The target is the copper amine oxidase-like N-terminal domain-containing protein from Sporotomaculum syntrophicum.

Target sequence: MLFSNIRVVVDGALLLDTDEPFLLNGRVYVPLRTVAEALDKEVAWQDNLVLIGSGKQGLLLPYLAPPSVHGVNWRVGESQVNGTVYEQGFHVVGMKGWKEADMTFNVGQKYIKEISGSIALDDGNKENVQPVKVKIMLDKEIIWQGTLKSGQKPIPITIKPAVKSRQIIVQMDNLAETRIDFIGFKAKY

Starting nanobody, numbered sequentially along the chain: EVQLVESGGGTVQPGGSLRLSCEVSGTLRNVQRYGWDRQAPGKQRELVATITLDGKPGYADSVKGRFAISRDKDKNTVYLEMNNLKPEDTAVYYCDVSQLNIVRGQQYYSWGQGTQVTVSS

Predicted structure:
């Protein structure tokens, strides 16, 4: 660690009551909590995640628990449905040769208060893709199911589980190479 | 860095069986699943089998019921048992591992050099 009188300025104001920043391997390291609080954001630590400014609004499912997957690729990112851009969420794309696909989020016996968001087929899909059947389960219990068709508005989902769960499971049938968007799909706990 | 070394390929008659092995070494971060891909001459690489860390397998339609994926955690080795082999199973088979890039929120893959499987009279 190298201390070289490094200072932090946040929105034009010098931070005064903070640990001194330092250099390590050509990189500057700054006191995260002090910087975040100067930006009026809370900082929390959870399961090797540093959470800035969003601890009470819940976590996108992949950040709560990275999924194990069969037959899909997935990514956190924005989506577009019927011309509207949604900046937060994750999406999946089915793999060629895999009619059935699933995602499993291992949540480790957490008491989940709410799972919410919307689900839709992305605008990047071909016209007239086959309908995709989707089930969402907590452990073995189906808590939502539906069929996604081209041109539909995002379907809102709000689930308030009554019991602790080990896994959130998303099963998808007839997926092929279709992209499904999970718009703002979060768990509060 | 992750290294994957496949073995067990060879030539077999239609209806025969082979068992592929994949030894996994190096530093792994946020593993999402292990898998086997294959690529035949003139065709795109395709994912044929996957296994999660808790041991749940998944298969492409073309191999379901004929192939079985498994993992030995102690040896850090992934296996593919291939039964009732057909000429269309002829390909180079690659072992892969999917890891999570937490910052980008997406999977990334590492794979080995592959092992040849040939099904012919």

All structures and binding effects described here are computed predictions, not experimental measurements.

## Step 1: Y109->K

The CDR3 mutation Y109->K sharply lowers predicted affinity. The binder's Y109 forms a hydrogen bond with the target's N73, whereas the lysine variant cannot be placed reliably on the target. A flexible, charged chain is probably a poor substitute for the rigid ring and its hydroxyl. The starting design remains the parent sequence.

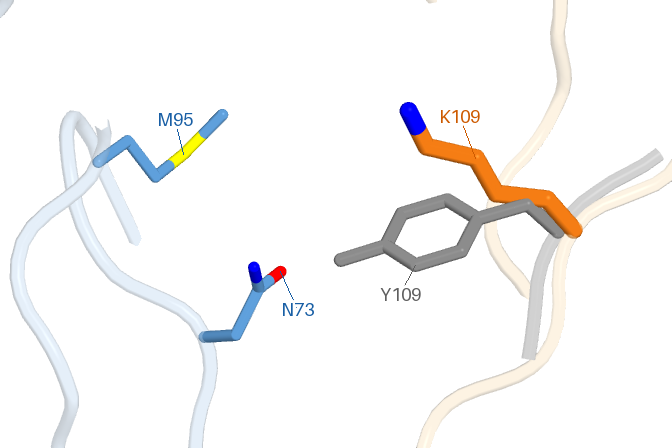
Y109->K is shown near the target's N73 and M95, with the old side chain gray, the new one orange and target residues blue. Only one of the repeated predictions is pictured each time, with dashes for its possible hydrogen bonds; the text counts only contacts that most of the models share.

## Step 2: R33->P/I102->E

Per the model, R33->P/I102->E probably impairs recognition of the target severely. The binder's R33, in CDR1, only grazes the target's V69 and M95, and I102, in CDR3, lies at the edge of the target's L49 and Y63. The variant has no dependable binding geometry. Proline may distort the backbone, or glutamate may suit its hydrophobic neighbors poorly, but the effects cannot be separated. Both are dropped.

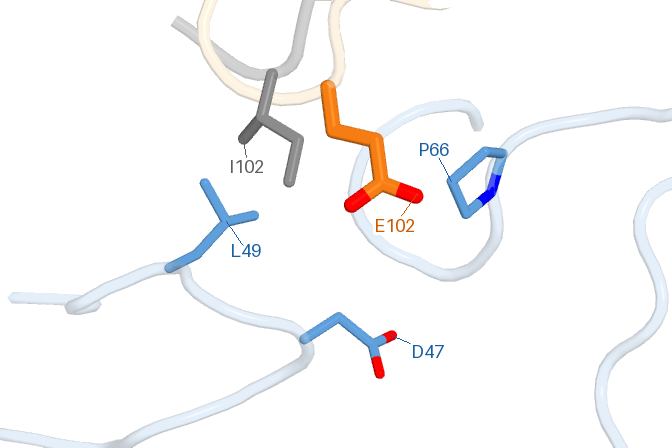
I102->E is shown with the target's D47, L49 and P66.

## Step 3: G58->R/R104->L

After G58->R/R104->L, modelled binding falls far below that of the parent sequence. The binder's G58, in CDR2, lightly contacts the target's H70 and W98, while R104, in CDR3, sits near the like-charged target residue R75. Leucine would remove that repulsion, but arginine adds bulk where there was no side chain. The complex becomes too uncertain to assign blame, and neither mutation is kept.

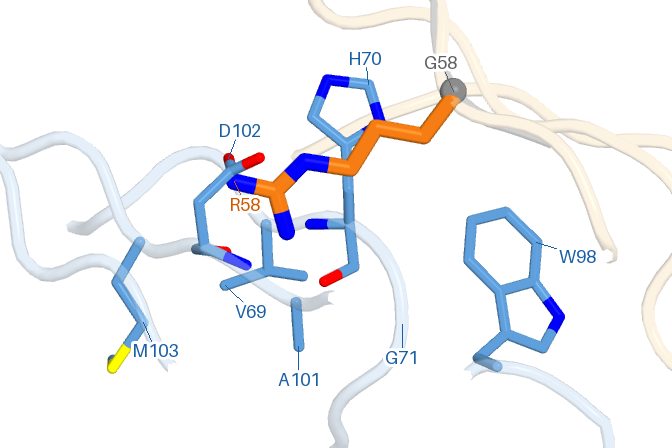
G58->R is overlaid on the earlier design's pose, near target residues including H70, W98 and D102.

## Step 4: T52->R

When T52->R is applied in CDR2, contact with the target should weaken greatly. The binder's threonine rests against the target's S68, and the arginine variant has no well-defined placement. The broad guanidinium group may be hard to accommodate in this setting. T52 stays.

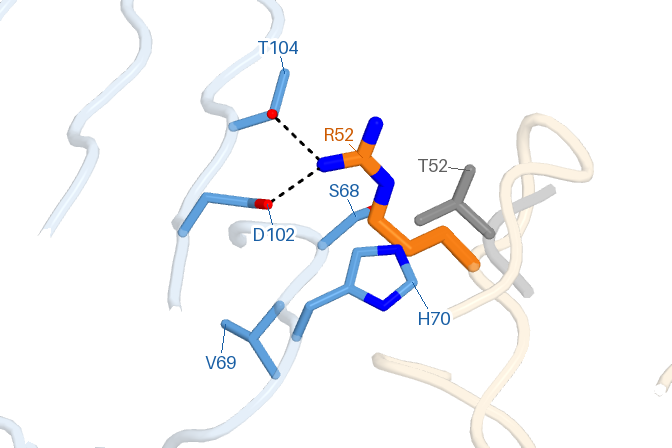
T52->R is shown with the target's S68, V69, H70, D102 and T104.

## Step 5: Y59->F

The predicted affinity conferred by Y59->F, in CDR2, roughly equals that of the parent sequence. Either ring makes only marginal contact with the target's W98, so the hydroxyl appears dispensable. The binder's D61 gains side-chain contact and a hydrogen bond to the backbone of the target's K99, without a net benefit. The parent sequence is unchanged.

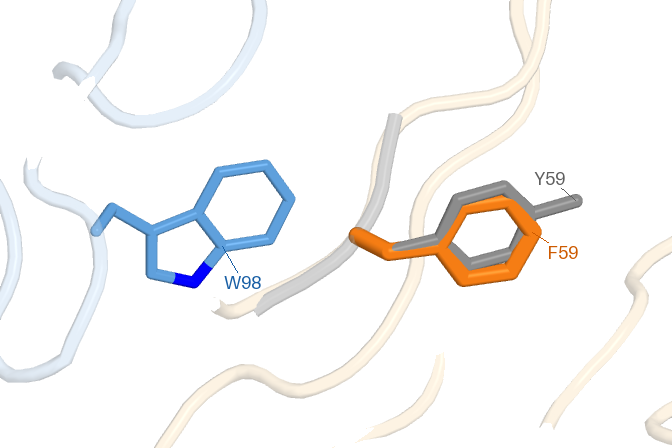
Y59->F is shown beside the target's W98.

## Step 6: G58->L/L100->V

G58->L/L100->V greatly weakens predicted binding. The binder's L100, in CDR3, lies against the target's P66 and W74, and the variant yields no trustworthy complex. Valine changes the shape of that contact, but adding a side chain at binder position 58, as in step 3, could equally explain the loss. Both are discarded.

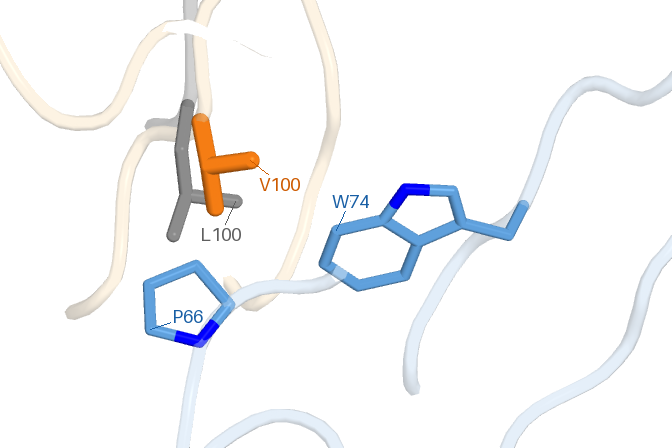
L100->V is shown with the target's P66 and W74.

## Step 7: G58->P

On its own, G58->P lowers predicted affinity steeply. The binder's glycine approaches the target's H70 and W98 only lightly, yet proline leaves the binding mode unresolved. The site may need glycine's small size or its backbone freedom, and proline offers neither. G58 is retained.

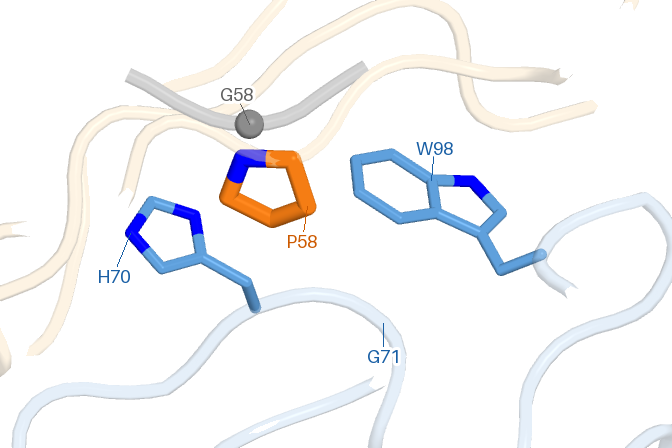
G58->P is overlaid on the earlier design's pose, with the target's H70, G71 and W98.

## Step 8: G58->K

Per the model, G58->K probably does severe harm to recognition of the target, and it is not kept. Again no reliable arrangement emerges. Because flexible lysine fares like rigid proline, a lack of room beside the target's H70 and W98 is a plausible common cause. It could also account for steps 3 and 6.

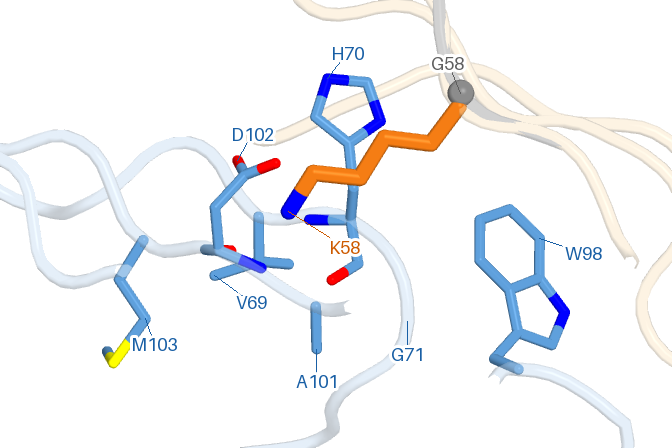
G58->K is overlaid on the earlier design's pose, near target residues including H70, W98 and D102.

## Step 9: T52->R/R104->L

With T52->R/R104->L, modelled binding moves far downward. The variant cannot be positioned with confidence, as with T52->R alone. Removing the binder's positive charge near the target's R75 therefore provides no rescue, and the effect of R104->L itself remains unknown. The starting design is still the parent sequence.

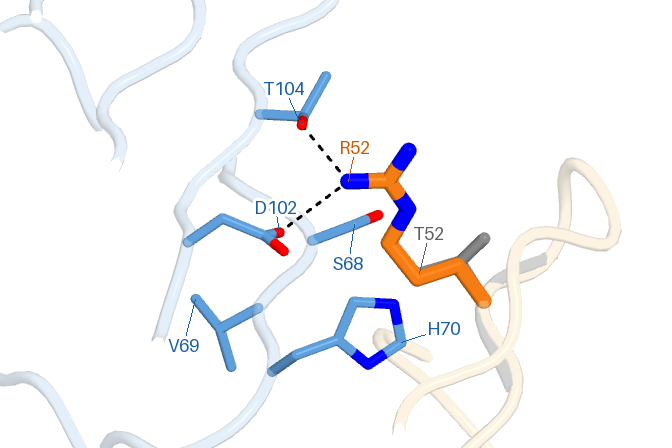
T52->R, from the double variant, is shown with the target's S68, V69, H70, D102 and T104.

## Step 10: Q32->N/I102->L

When Q32->N/I102->L is applied, contact with the target should strengthen. In the binder's CDR1, the shorter amide at position 32 still skims the target's P67, S68 and W74, but trades P66 for V69. In CDR3, leucine stays near the target's Y63 and trades L49 for P66. These light contacts do not clearly explain the gain, and neither mutation can be credited alone. Both enter the new parent sequence.

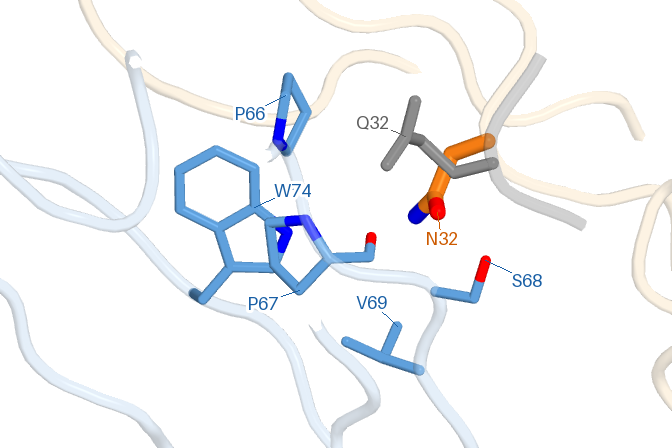
Q32->N is shown with the target's P66, P67, S68, V69 and W74.

## Step 11: T52->K/K56->S

The predicted affinity conferred by T52->K/K56->S, both in CDR2, far exceeds that of the parent sequence. The binder's T52 contacts the target's S68 and H70. K52 keeps these contacts, adds V69, forms a salt bridge with D102 and hydrogen-bonds to T104. The binder's S56 preserves the backbone hydrogen bond to the target's H70 and adds a side-chain bond to it.

Lysine appears long enough to lie across the target's strand and bring its charge to the aspartate. Its slimmer tip may fit where arginine does not, although arginine was tested only with K56 still present. The pair shares the credit and is carried forward.

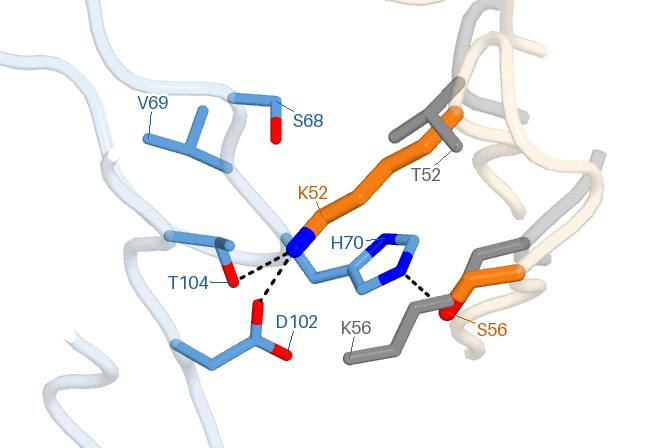
T52->K/K56->S is shown with the target's S68, V69, H70, D102 and T104.

## Step 12: S56->L/G58->M

S56->L/G58->M is predicted to weaken binding drastically, and no credible complex results. Leucine lacks the hydroxyl with which the binder's S56 bonds to the target's H70, and methionine occupies the apparently tight space at binder position 58. Either could be responsible, and both are rejected.

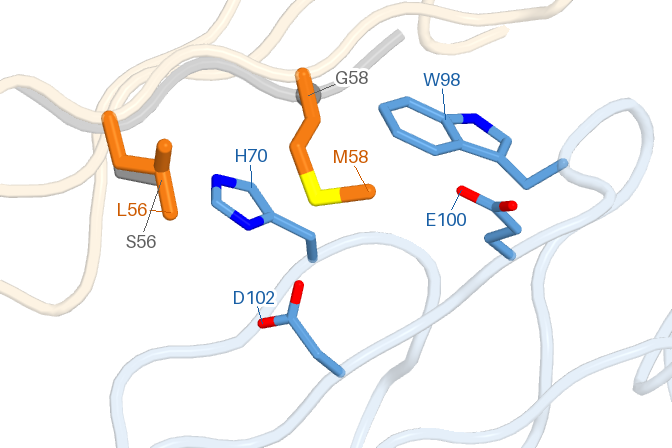
S56->L/G58->M is shown with the target's H70, W98, E100 and D102.

## Step 13: Q106->E

Q106->E, in CDR3, keeps predicted affinity about the same. The binder's glutamine lies against the target's R75 and hydrogen-bonds to it, while glutamate keeps the packing and forms a salt bridge instead. The cost of desolvating the new charge may offset the attraction. The parent sequence keeps Q106.

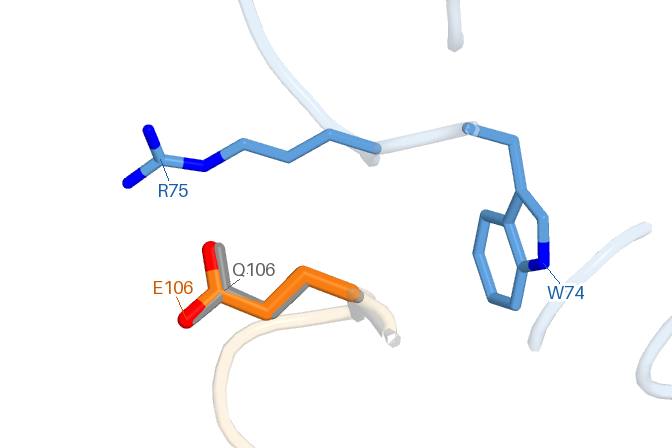
Q106->E is shown with the target's W74 and R75.

## Step 14: N32->H/G58->D

Per the model, N32->H/G58->D probably impairs recognition heavily. The binder's N32 sits loosely by the target's P67, S68 and V69, and the variant's placement is uncertain. Histidine may be too bulky there, but the result also matches every earlier replacement of the binder's G58. Neither mutation is adopted.

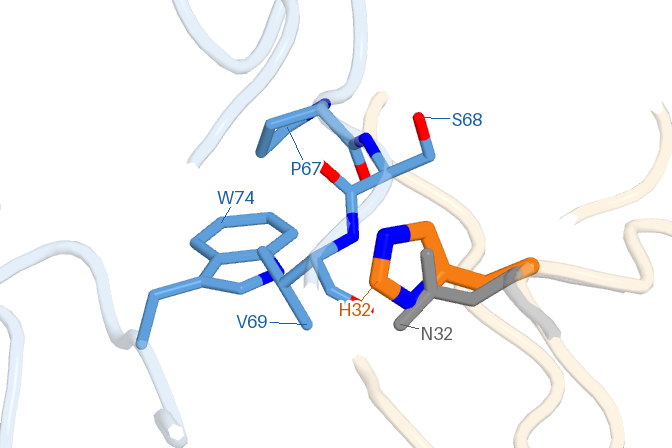
N32->H is overlaid on the earlier design's pose, with the target's P67, S68, V69 and W74.

## Step 15: T50->M

After T50->M, in CDR2, modelled binding drops far below that of the parent sequence. The binder's T50 hydrogen-bonds to the target's H70 and nestles against W98, whereas the methionine variant has no settled geometry. Losing the hydroxyl and the compact shape probably disrupts both interactions. T50 stays.

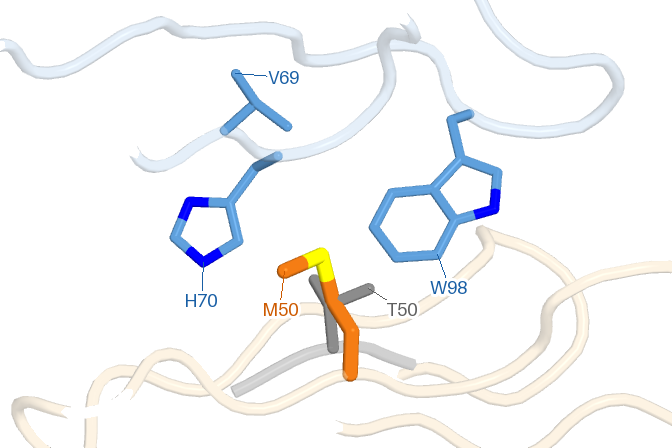
T50->M is shown with the target's V69, H70 and W98.

## Step 16: T50->A/L100->R

When T50->A/L100->R is applied, contact with the target should weaken greatly. Alanine, like methionine, cannot supply the side-chain hydrogen bond to the target's H70. Arginine puts a large, charged group by the target's nonpolar P66 and W74. With no reliable structure to distinguish these causes, the mechanism stays open, and the parent sequence stands.

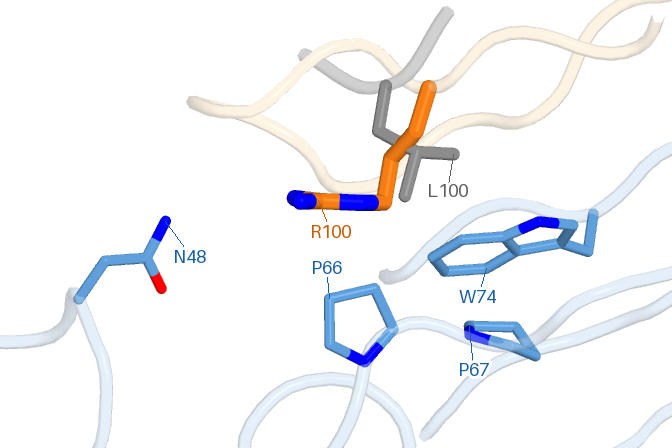
L100->R is shown with the target's N48, P66, P67 and W74.

## Step 17: L100->A

The predicted affinity conferred by L100->A exceeds that of the parent sequence. Alanine gives up leucine's contact with the target's P66 but still meets W74. The gains appear in the binder's CDR1, where N32 now hydrogen-bonds to the backbone of the target's P67 and pairs backbone to backbone with V69. The binder's R33 also settles against V69. Trimming CDR3 may thus let CDR1 approach more closely. A100 is carried forward.

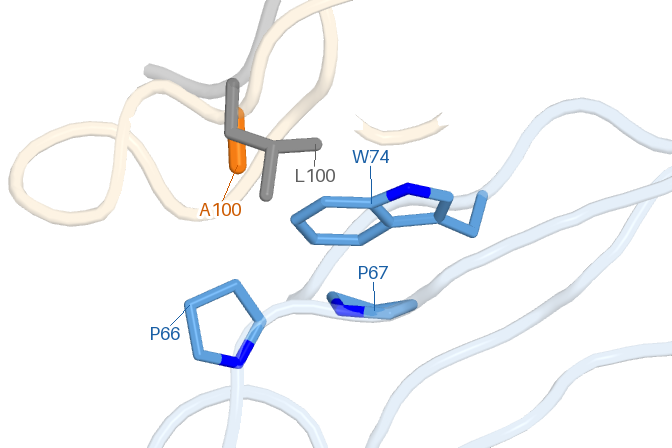
L100->A is shown with the target's P66, P67 and W74.

## Step 18: Y59->G

Y59->G weakens predicted binding and is not kept. The marginal contact with the target's W98 persists, but the binder's N32 loses its hydrogen bond to the backbone of the target's P67. Since phenylalanine is tolerated at binder position 59, the ring may support the binder's own structure, an indirect effect that the local contacts cannot confirm.

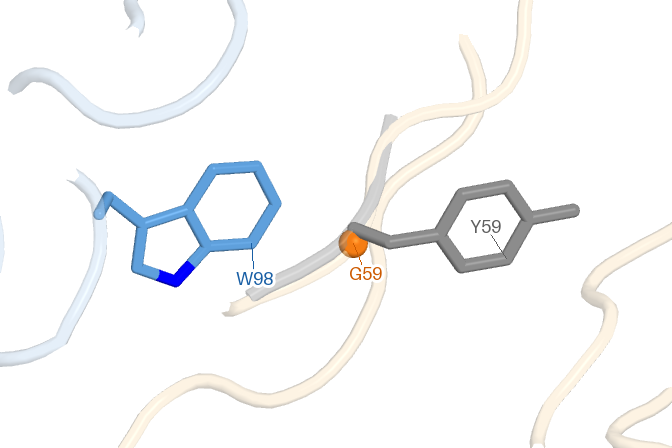
Y59->G is shown beside the target's W98.

## Final design and target preferences

The best design is that of step 17. It carries Q32->N/T52->K/K56->S/L100->A/I102->L, has a confidently modelled interface and is predicted to bind far better than the starting nanobody.

Final sequence: EVQLVESGGGTVQPGGSLRLSCEVSGTLRNVNRYGWDRQAPGKQRELVATIKLDGSPGYADSVKGRFAISRDKDKNTVYLEMNNLKPEDTAVYYCDVSQANLVRGQQYYSWGQGTQVTVSS

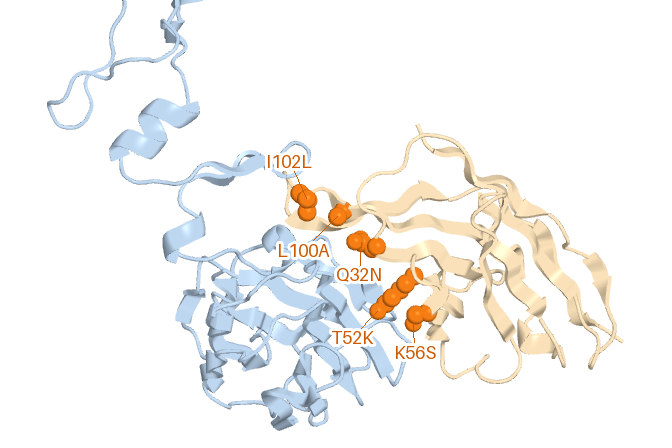
The final complex is shown with the target pale blue, the binder pale orange and side chains that differ from the start as orange spheres.

The predictions favor a CDR2 that surrounds the target's H70 with small hydroxyl side chains, T50 and S56, while its K52 reaches the target's D102 and T104. They also favor a short amide at binder position 32 to bond with the target's P67 and W74. In CDR3, the preferred residues are a small A100 against the target's W74, a nonpolar L102 against P66, glutamine or glutamate at 106 facing R75, and Y109 bonded to N73. The binder's L47 and A60 cover the target's W98, and its D61 and G105 pair with the backbones of the target's G97 and V76, although these binder positions are untested.

The predictions disfavor replacing the binder's G58, as every variant that does so fares far worse. They also argue against losing the hydroxyl at binder position 50, removing the ring at 59, placing lysine at 109, or placing arginine at 52, at least alongside K56.